# Nanobody mutations against a staphylococcal SarA/Rot family regulator

The target is a SarA/Rot family transcriptional regulator from Staphylococcus.

Target sequence: MNHTEKKIISELKKRHNLKLNDILFLHHLKTTDSRRISLHKVKQSIDFSLMEIHKSLTALTENGIIGKERSTEDERKVFITITDEQEEKMTEVLENFKILIKDTIQS

Starting nanobody, numbered sequentially rather than by an antibody scheme: QVQLVESGGGLVQAGGSLRLSCAASGRIYDSDLVGWFRQAPGKEREFVAVVLGPDLFIDYAHSVKGRFTISRDNAKNTVYLQMNSLKPEDTAVYYCAVGPLGPGSDGYWYWGQGTQVTVSS

Predicted starting complex, target first:
């Protein structure tokens, strides 16, 4: 029972170099069904601290899975951006994670 | 430290339905695995259903798939198991469990004390 959790976390880092919070963050973005998502609105809706948001945003941007940009009209406004290629990668990561959980719980 | 209390068990006729609830003393996070397990007399505890996040991952034991539905209400710190088309083979003590996966996790599953479900033919 306890090793199931450690196995999931270990395999996630091994396979994707991501933490669980990064997967939850990606899922949250996916559920908005938008390619340009206000960071301000994400901060209001996601069940993360500001530090957790910063860590996942940084990790996902550095891995190239998402992008970000500032508004040309108001540089204080930041948006998360998702290209067609990044959307495909997001879907792949989320599906692989679901398979990982299923395999780990059922083994 | 989270305490879990199951309720909603009882005696029901085969083909009937029950809805189990699991109230947590503390907050349940989207990063927590939440599940239901059961133990029949003389048998080992077995997996029934699990959910991660609001809808990121949901899975069921083969024996209950299509008949049972797990859900969660984070605002109420409550987890539910809707059990339909009950069979005598579903008779067991049902346990709610929370397995934290997020940062600061101690790696332990937290268990409730269980609620009895008895399905008569």
């Amino acid at each position: 029972m306890n090793h199931t959790e450690k196995k999931i976390i270990s395999e996630l880092k091994k396979r994707h170099n991501l933490k669980l919070n990064d997967i939850l963050f990606l899922h949250h973005l996916k559920t908005t069904d938008s390619r340009r998502i206000s960071l301000h609105k994400v901060k209001q809706s996601i069940d993360f601290s500001l530090m957790e948001i910063h860590k996942s945003l940084t990790a996902l941007t550095e891995n190239g899975i998402i992008g970000k940009e500032r508004s040309t009209e108001d540089e204080r406004k930041v948006f998360i951006t998702i290209t067609d290629e990044q959307e495909e990668k997001m879907t792949e990561v989320l599906e692989n994670f679901k398979i990982l959980i299923k395999d780990t719980i059922q083994s | 430290q989270v305490q879990l209390v199951e309720s909603g068990g009882g005696l029901v006729q085969a083909g009937g339905s029950l809805r189990l609830s699991c109230a947590a003393s503390g907050r349940i996070y989207d990063s927590d695995l939440v599940g239901w397990f059961r133990q029949a007399p003389g048998k080992e505890r077995e997996f029934v259903a699990v959910v991660l996040g609001p809808d990121l991952f949901i899975d069921y034991a083969h024996s209950v798939k299509g008949r049972f539905t797990i859900s969660r209400d984070n605002a109420k710190n409550t987890v539910y198991l809707q059990m339909n088309s009950l069979k005598p083979e579903d008779t067991a003590v049902y346990y709610c469990a929370v397995g934290p996966l997020g940062p600061g996790s101690d790696g332990y599953w937290y268990w409730g004390q269980g609620t009895q479900v008895t399905v008569s033919s």

Every structure here is a model, and every gain, loss or tie in binding is computed rather than measured.

## Trial 1: P100N

The binder's Pro100, in CDR3, only grazes the target's Glu5. Should we worry that P100N might wreck binding?

Prediction: No, it seems to leave binding alone.

Asparagine brushes Glu5 just as lightly, and its amide finds no hydrogen-bond partner on the target. The starting design remains the current lead.

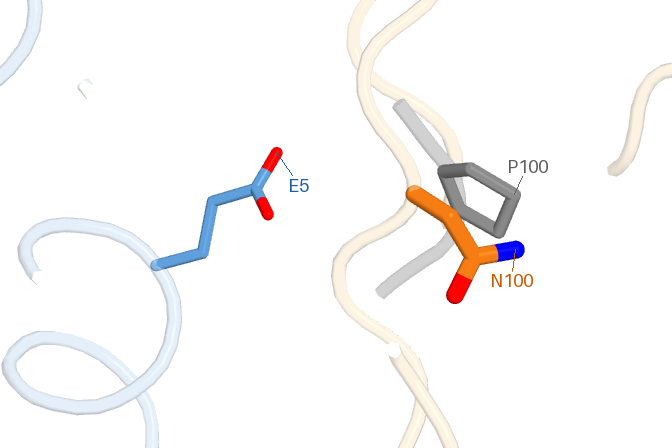
P100N beside the target's Glu5, with the old side chain gray, the new one orange and target residues blue. Here and below, any dashes link polar atoms that lie close in one sampled model; only those that persist from model to model count as bonds in the text.

## Trial 2: P100I

Would P100I, which puts a branched hydrophobic side chain at that same light contact with Glu5, make the binder better?

Prediction: Probably not; it looks unchanged.

Isoleucine also hardly reaches the target. Since proline, asparagine and isoleucine fare alike, this position probably contributes little. Pro100 stays.

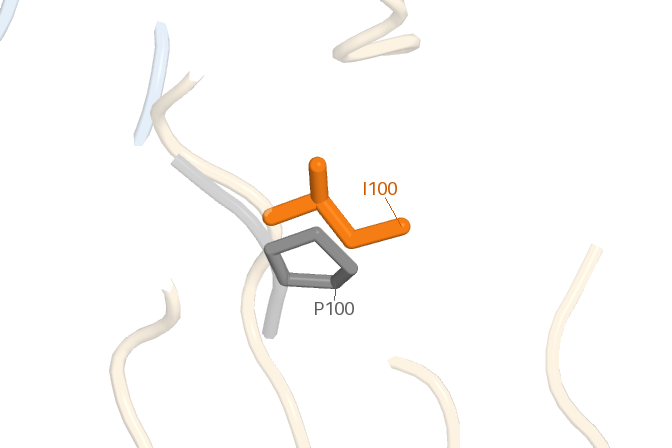
P100I, with no target residue near enough to be drawn.

## Trial 3: L56K

The binder's Leu56, in CDR2, rests against the target's His27 and Phe97. Is L56K good or bad for binding?

Prediction: Bad.

The variant has no reliable modelled pose, so its contacts cannot be read. Lysine plausibly brings a charge into a largely nonpolar patch, where giving up water is costly. Leu56 stays.

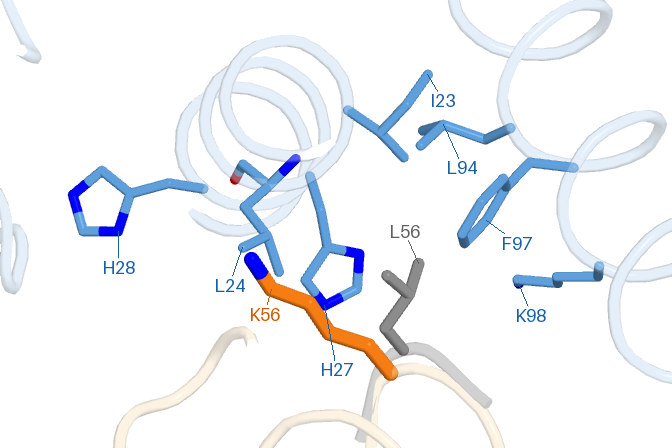
L56K overlaid on the earlier design's pose, among target residues including Leu24, His27 and Phe97.

## Trial 4: L56W

What consequence does L56W have for binding, with a large aromatic group replacing the leucine against the target's His27 and Phe97?

Prediction: Binding becomes weaker.

Again the pose is too uncertain to interpret. Hydrophobic character alone is evidently not enough, and the site may lack room for tryptophan. The current lead keeps leucine.

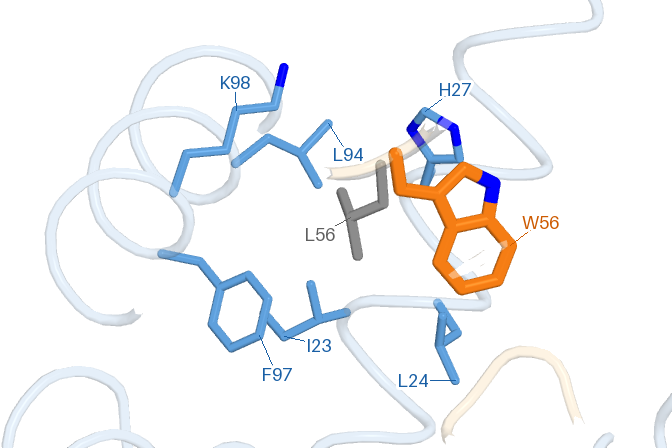
L56W overlaid on the earlier design's pose, near the target's Ile23, Leu24, His27 and Phe97.

## Trial 5: G107W

The binder's Gly107, in CDR3, skims the target's Asn2 and Glu5. Is there reason to fear that G107W will spoil binding?

Prediction: No, binding appears to stay about the same.

Tryptophan lies against the target's Asn2, Glu5 and Lys6, but the binder's Phe37 loses the target's Met1 and its Tyr108 loses Asn2. The gains and losses may cancel, and the mutation is not kept.

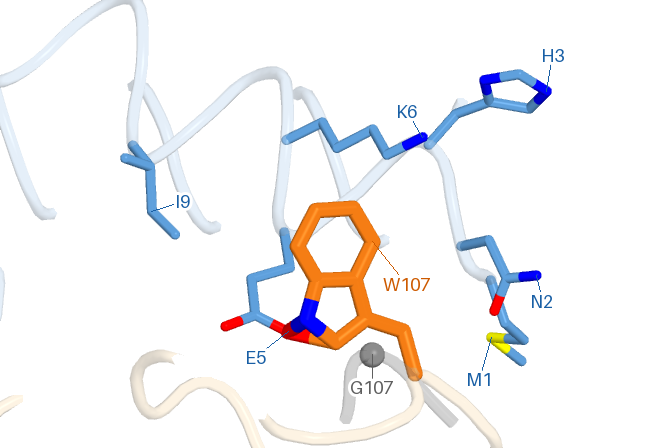
G107W near the start of the target chain, including Asn2, Glu5 and Lys6.

## Trial 6: L101F

The binder's Leu101, in CDR3, touches the target's Glu5 and Leu20. Would L101F improve the binder?

Prediction: Probably not; it looks much the same.

Phenylalanine keeps both contacts and adds the target's Ile8 and Ile9, while the binder's Leu56 picks up the target's Leu24. The wider contact brings no clear predicted gain, for reasons the model leaves open. Leu101 stays.

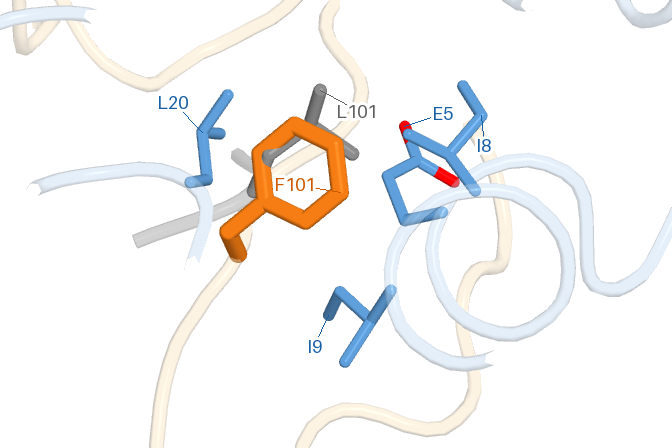
L101F among the target's Glu5, Ile8, Ile9 and Leu20.

## Trial 7: G99L

The binder's Gly99, in CDR3, has no lasting contact with the target. Good or bad for binding: G99L?

Prediction: Good.

Leucine settles against Thr4 and Glu5 near the target's N terminus. It probably fills space that glycine leaves empty, as even these polar residues offer carbon atoms to lean on, and it may also stiffen the loop. This variant becomes the current lead.

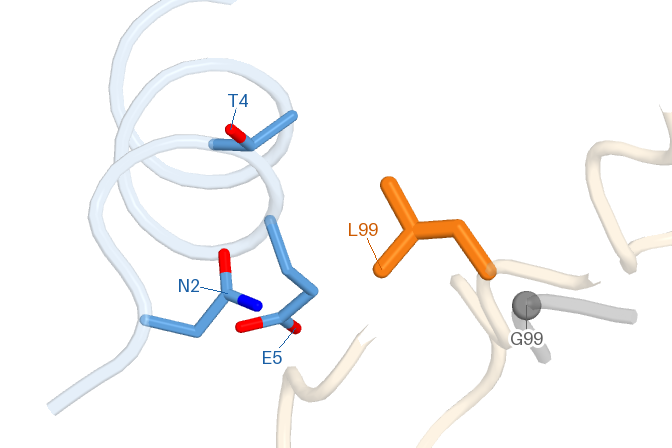
G99L beside the target's Asn2, Thr4 and Glu5.

## Trial 8: F57Y

The binder's Phe57, in CDR2, lies along the target's helical residues Lys98, Ile101 and Lys102. What does F57Y do to binding?

Prediction: Binding becomes stronger.

Tyrosine touches the same three residues, so the contacts do not explain the gain. Its ring may preserve the nonpolar fit while its hydroxyl suits the wet surroundings of two lysines. F57Y joins G99L in the current lead.

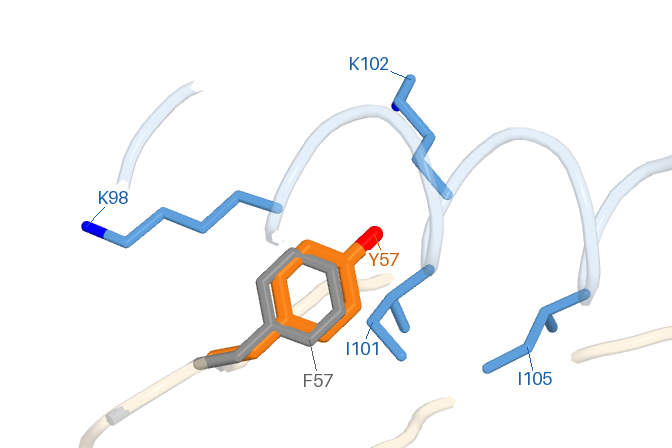
F57Y against the target's Lys98, Ile101, Lys102 and Ile105.

## Trial 9: W109F

In the current lead, Trp109 of CDR3 makes only glancing contact with the target's Thr4 and Ile105. Should we worry that W109F might harm binding?

Prediction: Yes, binding is expected to worsen.

Phenylalanine sits against the target's Met1 and Thr4, so the loss is not obvious from its contacts. Tryptophan's larger ring may support the loop, or its ring NH may matter. Trp109 is retained.

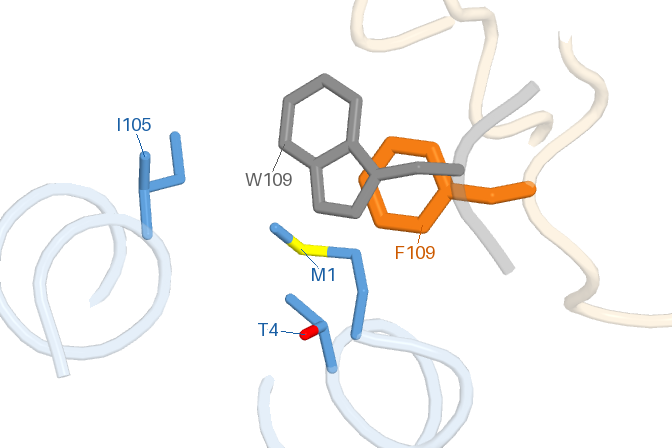
W109F near the target's Met1, Thr4 and Ile105.

## Trial 10: P103D

The binder's Pro103, in CDR3, makes no consistent contact with the target. Would P103D make the binder better?

Prediction: Probably, yes.

Aspartate lies against Lys19, in a target loop, and forms a salt bridge with it. This charge pairing is the likeliest source of the gain. Elsewhere, the binder's Leu56 reaches the target's Ile23, while its Leu99 leaves Thr4. P103D is added to the current lead.

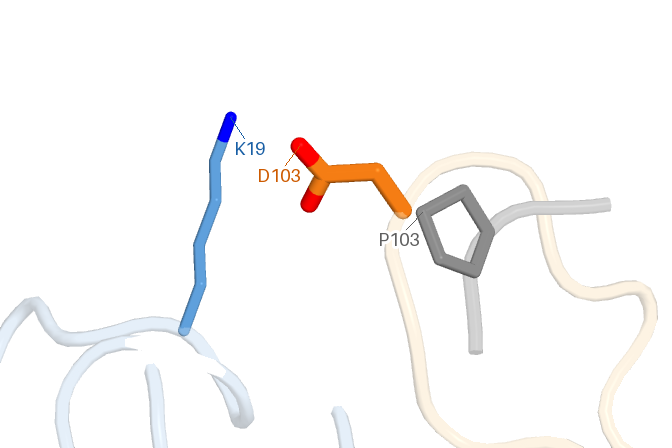
P103D beside the target's Lys19.

## Trial 11: L101F

With G99L, F57Y and P103D in place, the binder's Leu101 nestles against the target's Ile8, Ile9 and Leu20. In this setting, is L101F good or bad for binding?

Prediction: Bad, by a large margin.

Phenylalanine touches the target's Glu5, Ile8 and Leu20 but misses Ile9. The binder's Leu99 regains Thr4, yet its Ser31, Leu56 and Asp103 lose their packing against the target's Leu20, Ile23 and Lys19, respectively. The same mutation was neutral in trial 6, which suggests that the remodelled interface has less room for a ring. Leu101 stays.

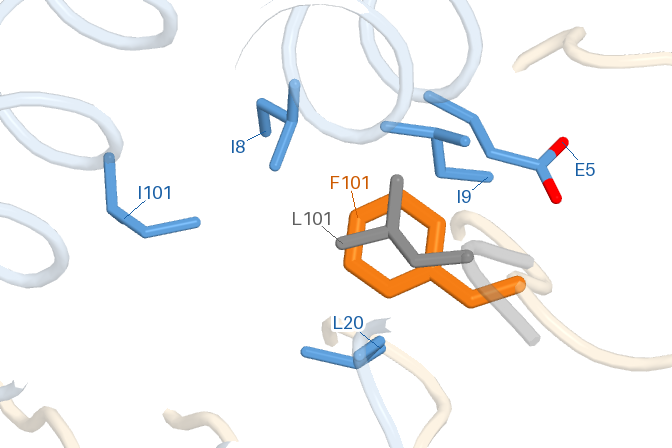
L101F with the target's Glu5, Ile8, Ile9, Leu20 and Ile101.

## Trial 12: R27I

The binder's Arg27, in CDR1, forms a salt bridge with the target's Asp47. What consequence does R27I have for binding?

Prediction: Essentially none; binding is about the same.

Isoleucine gives up the bridge and finds no stable contact in its place. The pair may be exposed enough that water competes away most of its benefit. The current lead keeps Arg27.

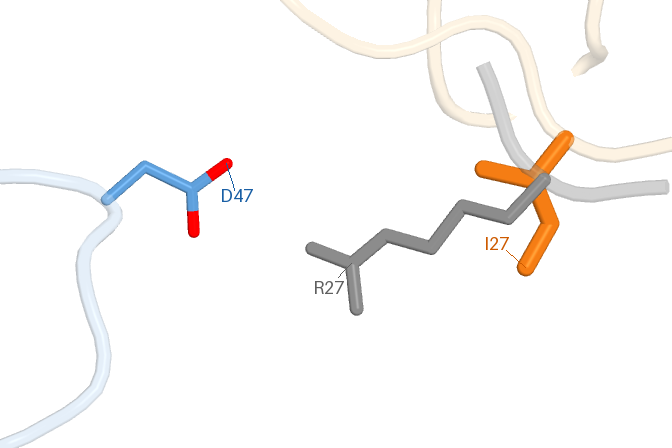
R27I near the target's Asp47.

## Trial 13: Y57L

The binder's Tyr57 covers the target's Lys98, Ile101 and Lys102. Is Y57L a threat to binding?

Prediction: Yes, binding is likely to weaken.

Leucine reaches the same three residues, but other contacts rearrange. The binder's Leu33, Asp59 and Leu99 gain contacts, while its Leu56, Leu101 and Asp103 lose packing against the target's Ile23, Ile9 and Lys19, respectively. A flat ring with a polar tip may fit this helix face better than a branched chain. Tyr57 stays.

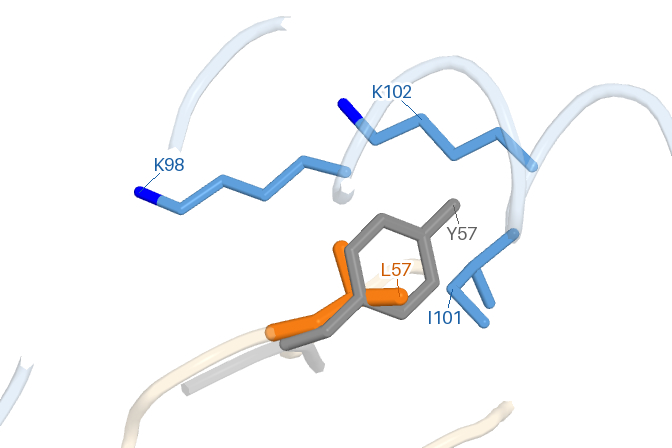
Y57L against the target's Lys98, Ile101 and Lys102.

## Trial 14: D103S

The binder's Asp103 holds the target's Lys19 through close contact and a salt bridge. Would D103S give a better binder?

Prediction: Probably not; it looks worse.

Serine has no steady partner on the target. The binder's Leu99 trades the target's Glu5 for Thr4, its Leu101 loses Ile9, and its Trp109 loses Ile105. Neither proline nor serine engages Lys19, so aspartate's advantage probably comes from its charge. Asp103 is kept.

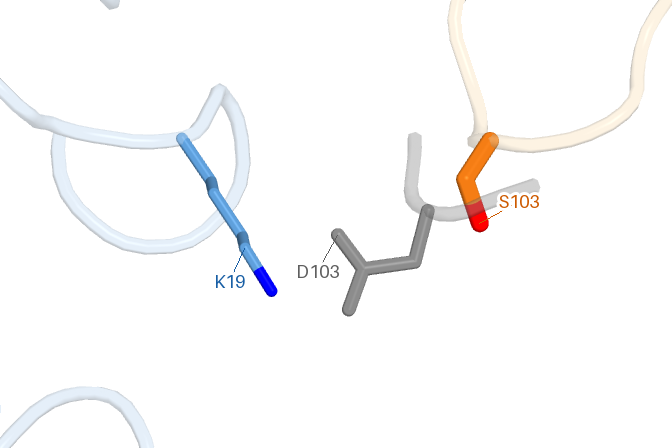
D103S beside the target's Lys19.

## Trial 15: S31I

The binder's Ser31, in CDR1, sits against the target's Leu20. Good or bad for binding: S31I?

Prediction: Bad, and markedly so.

Isoleucine touches both Leu20 and Leu24 of the target, an apparently good hydrophobic match. However, the binder's Asp59 loses its hydrogen bond to the target's Gln106, and its Asp103 and Trp109 lose packing against Lys19 and Ile105. The extra bulk may keep the rest of the binder from seating properly. Ser31 stays.

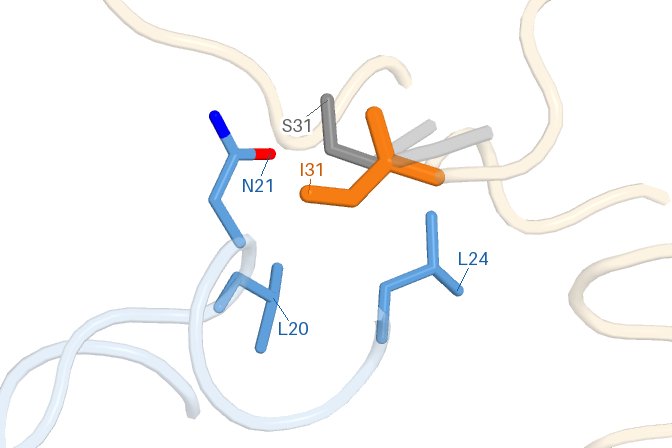
S31I near the target's Leu20, Asn21 and Leu24.

## Trial 16: Y57F

Y57F removes only the hydroxyl from the binder's ring that lies on the target's Lys98, Ile101 and Lys102. How does this affect binding?

Prediction: Binding becomes weaker.

Phenylalanine keeps all three contacts. The result mirrors trial 8 and points again to the hydroxyl, although no specific hydrogen bond appears to account for it. The current lead keeps tyrosine.

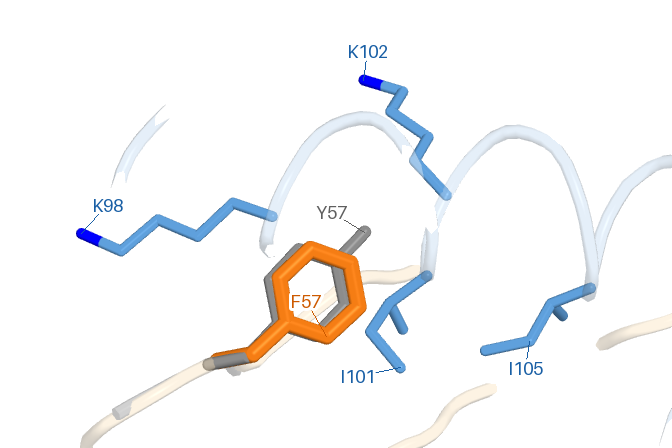
Y57F with the target's Lys98, Ile101, Lys102 and Ile105.

## Trial 17: D55Q

The binder's Asp55, in CDR2, forms a hydrogen bond with the target's His27. Should we worry that D55Q might undermine binding?

Prediction: No, it seems to make little difference.

Glutamine only brushes His27, and the binder's Asp59 loses its hydrogen bond to the target's Gln106. Meanwhile the backbone of the binder's Pro54 gains a hydrogen bond to His27, which may compensate. Asp55 is retained.

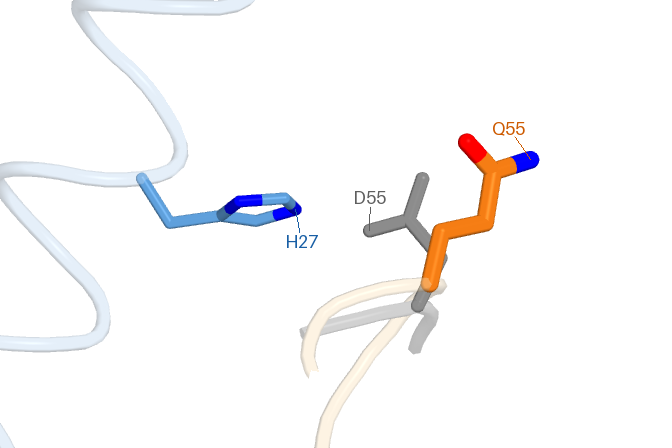
D55Q beside the target's His27.

## Trial 18: Y57R

Would Y57R, which puts a positive charge where the binder's tyrosine meets the target's Lys98, Ile101 and Lys102, make the binder better?

Prediction: Probably not; it looks worse.

Arginine keeps only a faint contact with Lys98, and the pose shifts. The binder's Leu33 moves from the target's Ile105 to Ile101, its Leu52 and Ile58 gain contacts, and its Ser31 and Leu56 lose the target's Leu20 and Ile23. Repulsion from the two lysines and loss of the ring are both plausible causes. Tyr57 stays.

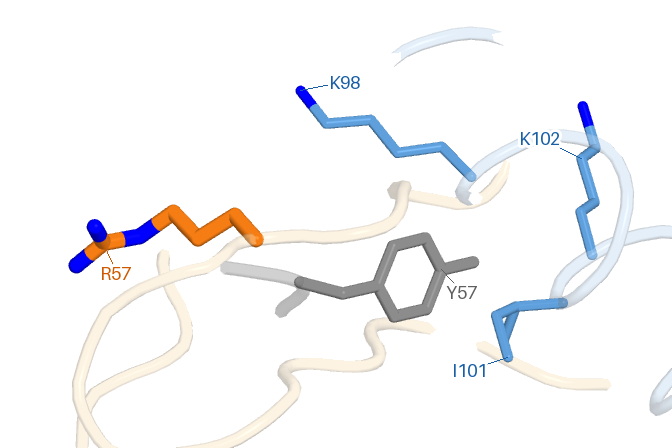
Y57R near the target's Lys98, Ile101 and Lys102.

## The resulting design

The best design carries F57Y, G99L and P103D. It is predicted to bind far better than the starting nanobody, with moderate confidence in the modelled interface.

Final sequence: QVQLVESGGGLVQAGGSLRLSCAASGRIYDSDLVGWFRQAPGKEREFVAVVLGPDLYIDYAHSVKGRFTISRDNAKNTVYLQMNSLKPEDTAVYYCAVLPLGDGSDGYWYWGQGTQVTVSS

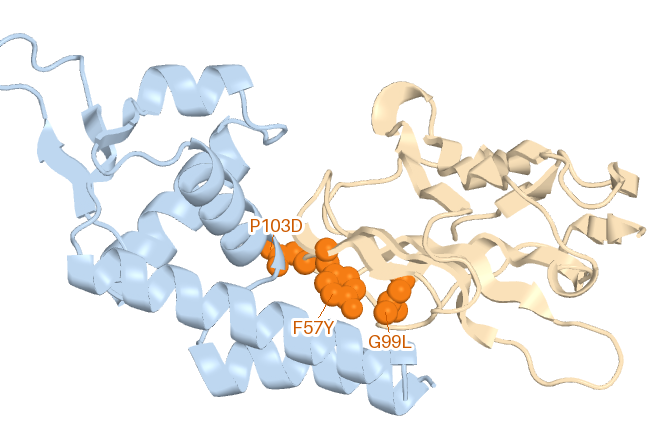
The final complex, with the target pale blue, the binder pale orange and side chains that differ from the start as orange spheres.

## What this target wants from a binder

The predictions favor medium-sized hydrophobic side chains on the target's nonpolar helix surfaces. The binder's Leu56 meets the target's Ile23, Leu24, His27 and Phe97, and its Leu101 meets Ile8, Ile9 and Leu20. The binder's Leu33, Phe47, Val50 and Leu52 extend the nonpolar contact over the target's Ile105, Phe97 and Leu20, though no trial varies them.

Along the target's Lys98, Ile101 and Lys102, tyrosine at binder position 57 is favored over phenylalanine, leucine and arginine. In CDR3, the predictions favor leucine at 99 against the target's Glu5 and aspartate at 103 opposite its Lys19. They also favor tryptophan at 109, which in the final model touches the target's Met1 and Ile105 and hydrogen-bonds to Glu5. Binder positions 27, 55, 100 and 107 tolerate the substitutions tried, without predicted benefit.

The changes to avoid are positive charge at binder positions 56 and 57, tryptophan at 56, isoleucine in place of the small Ser31, and phenylalanine at 101 once the favored mutations are present. On this target, a side chain that touches more residues can still weaken predicted binding, apparently by unsettling contacts elsewhere.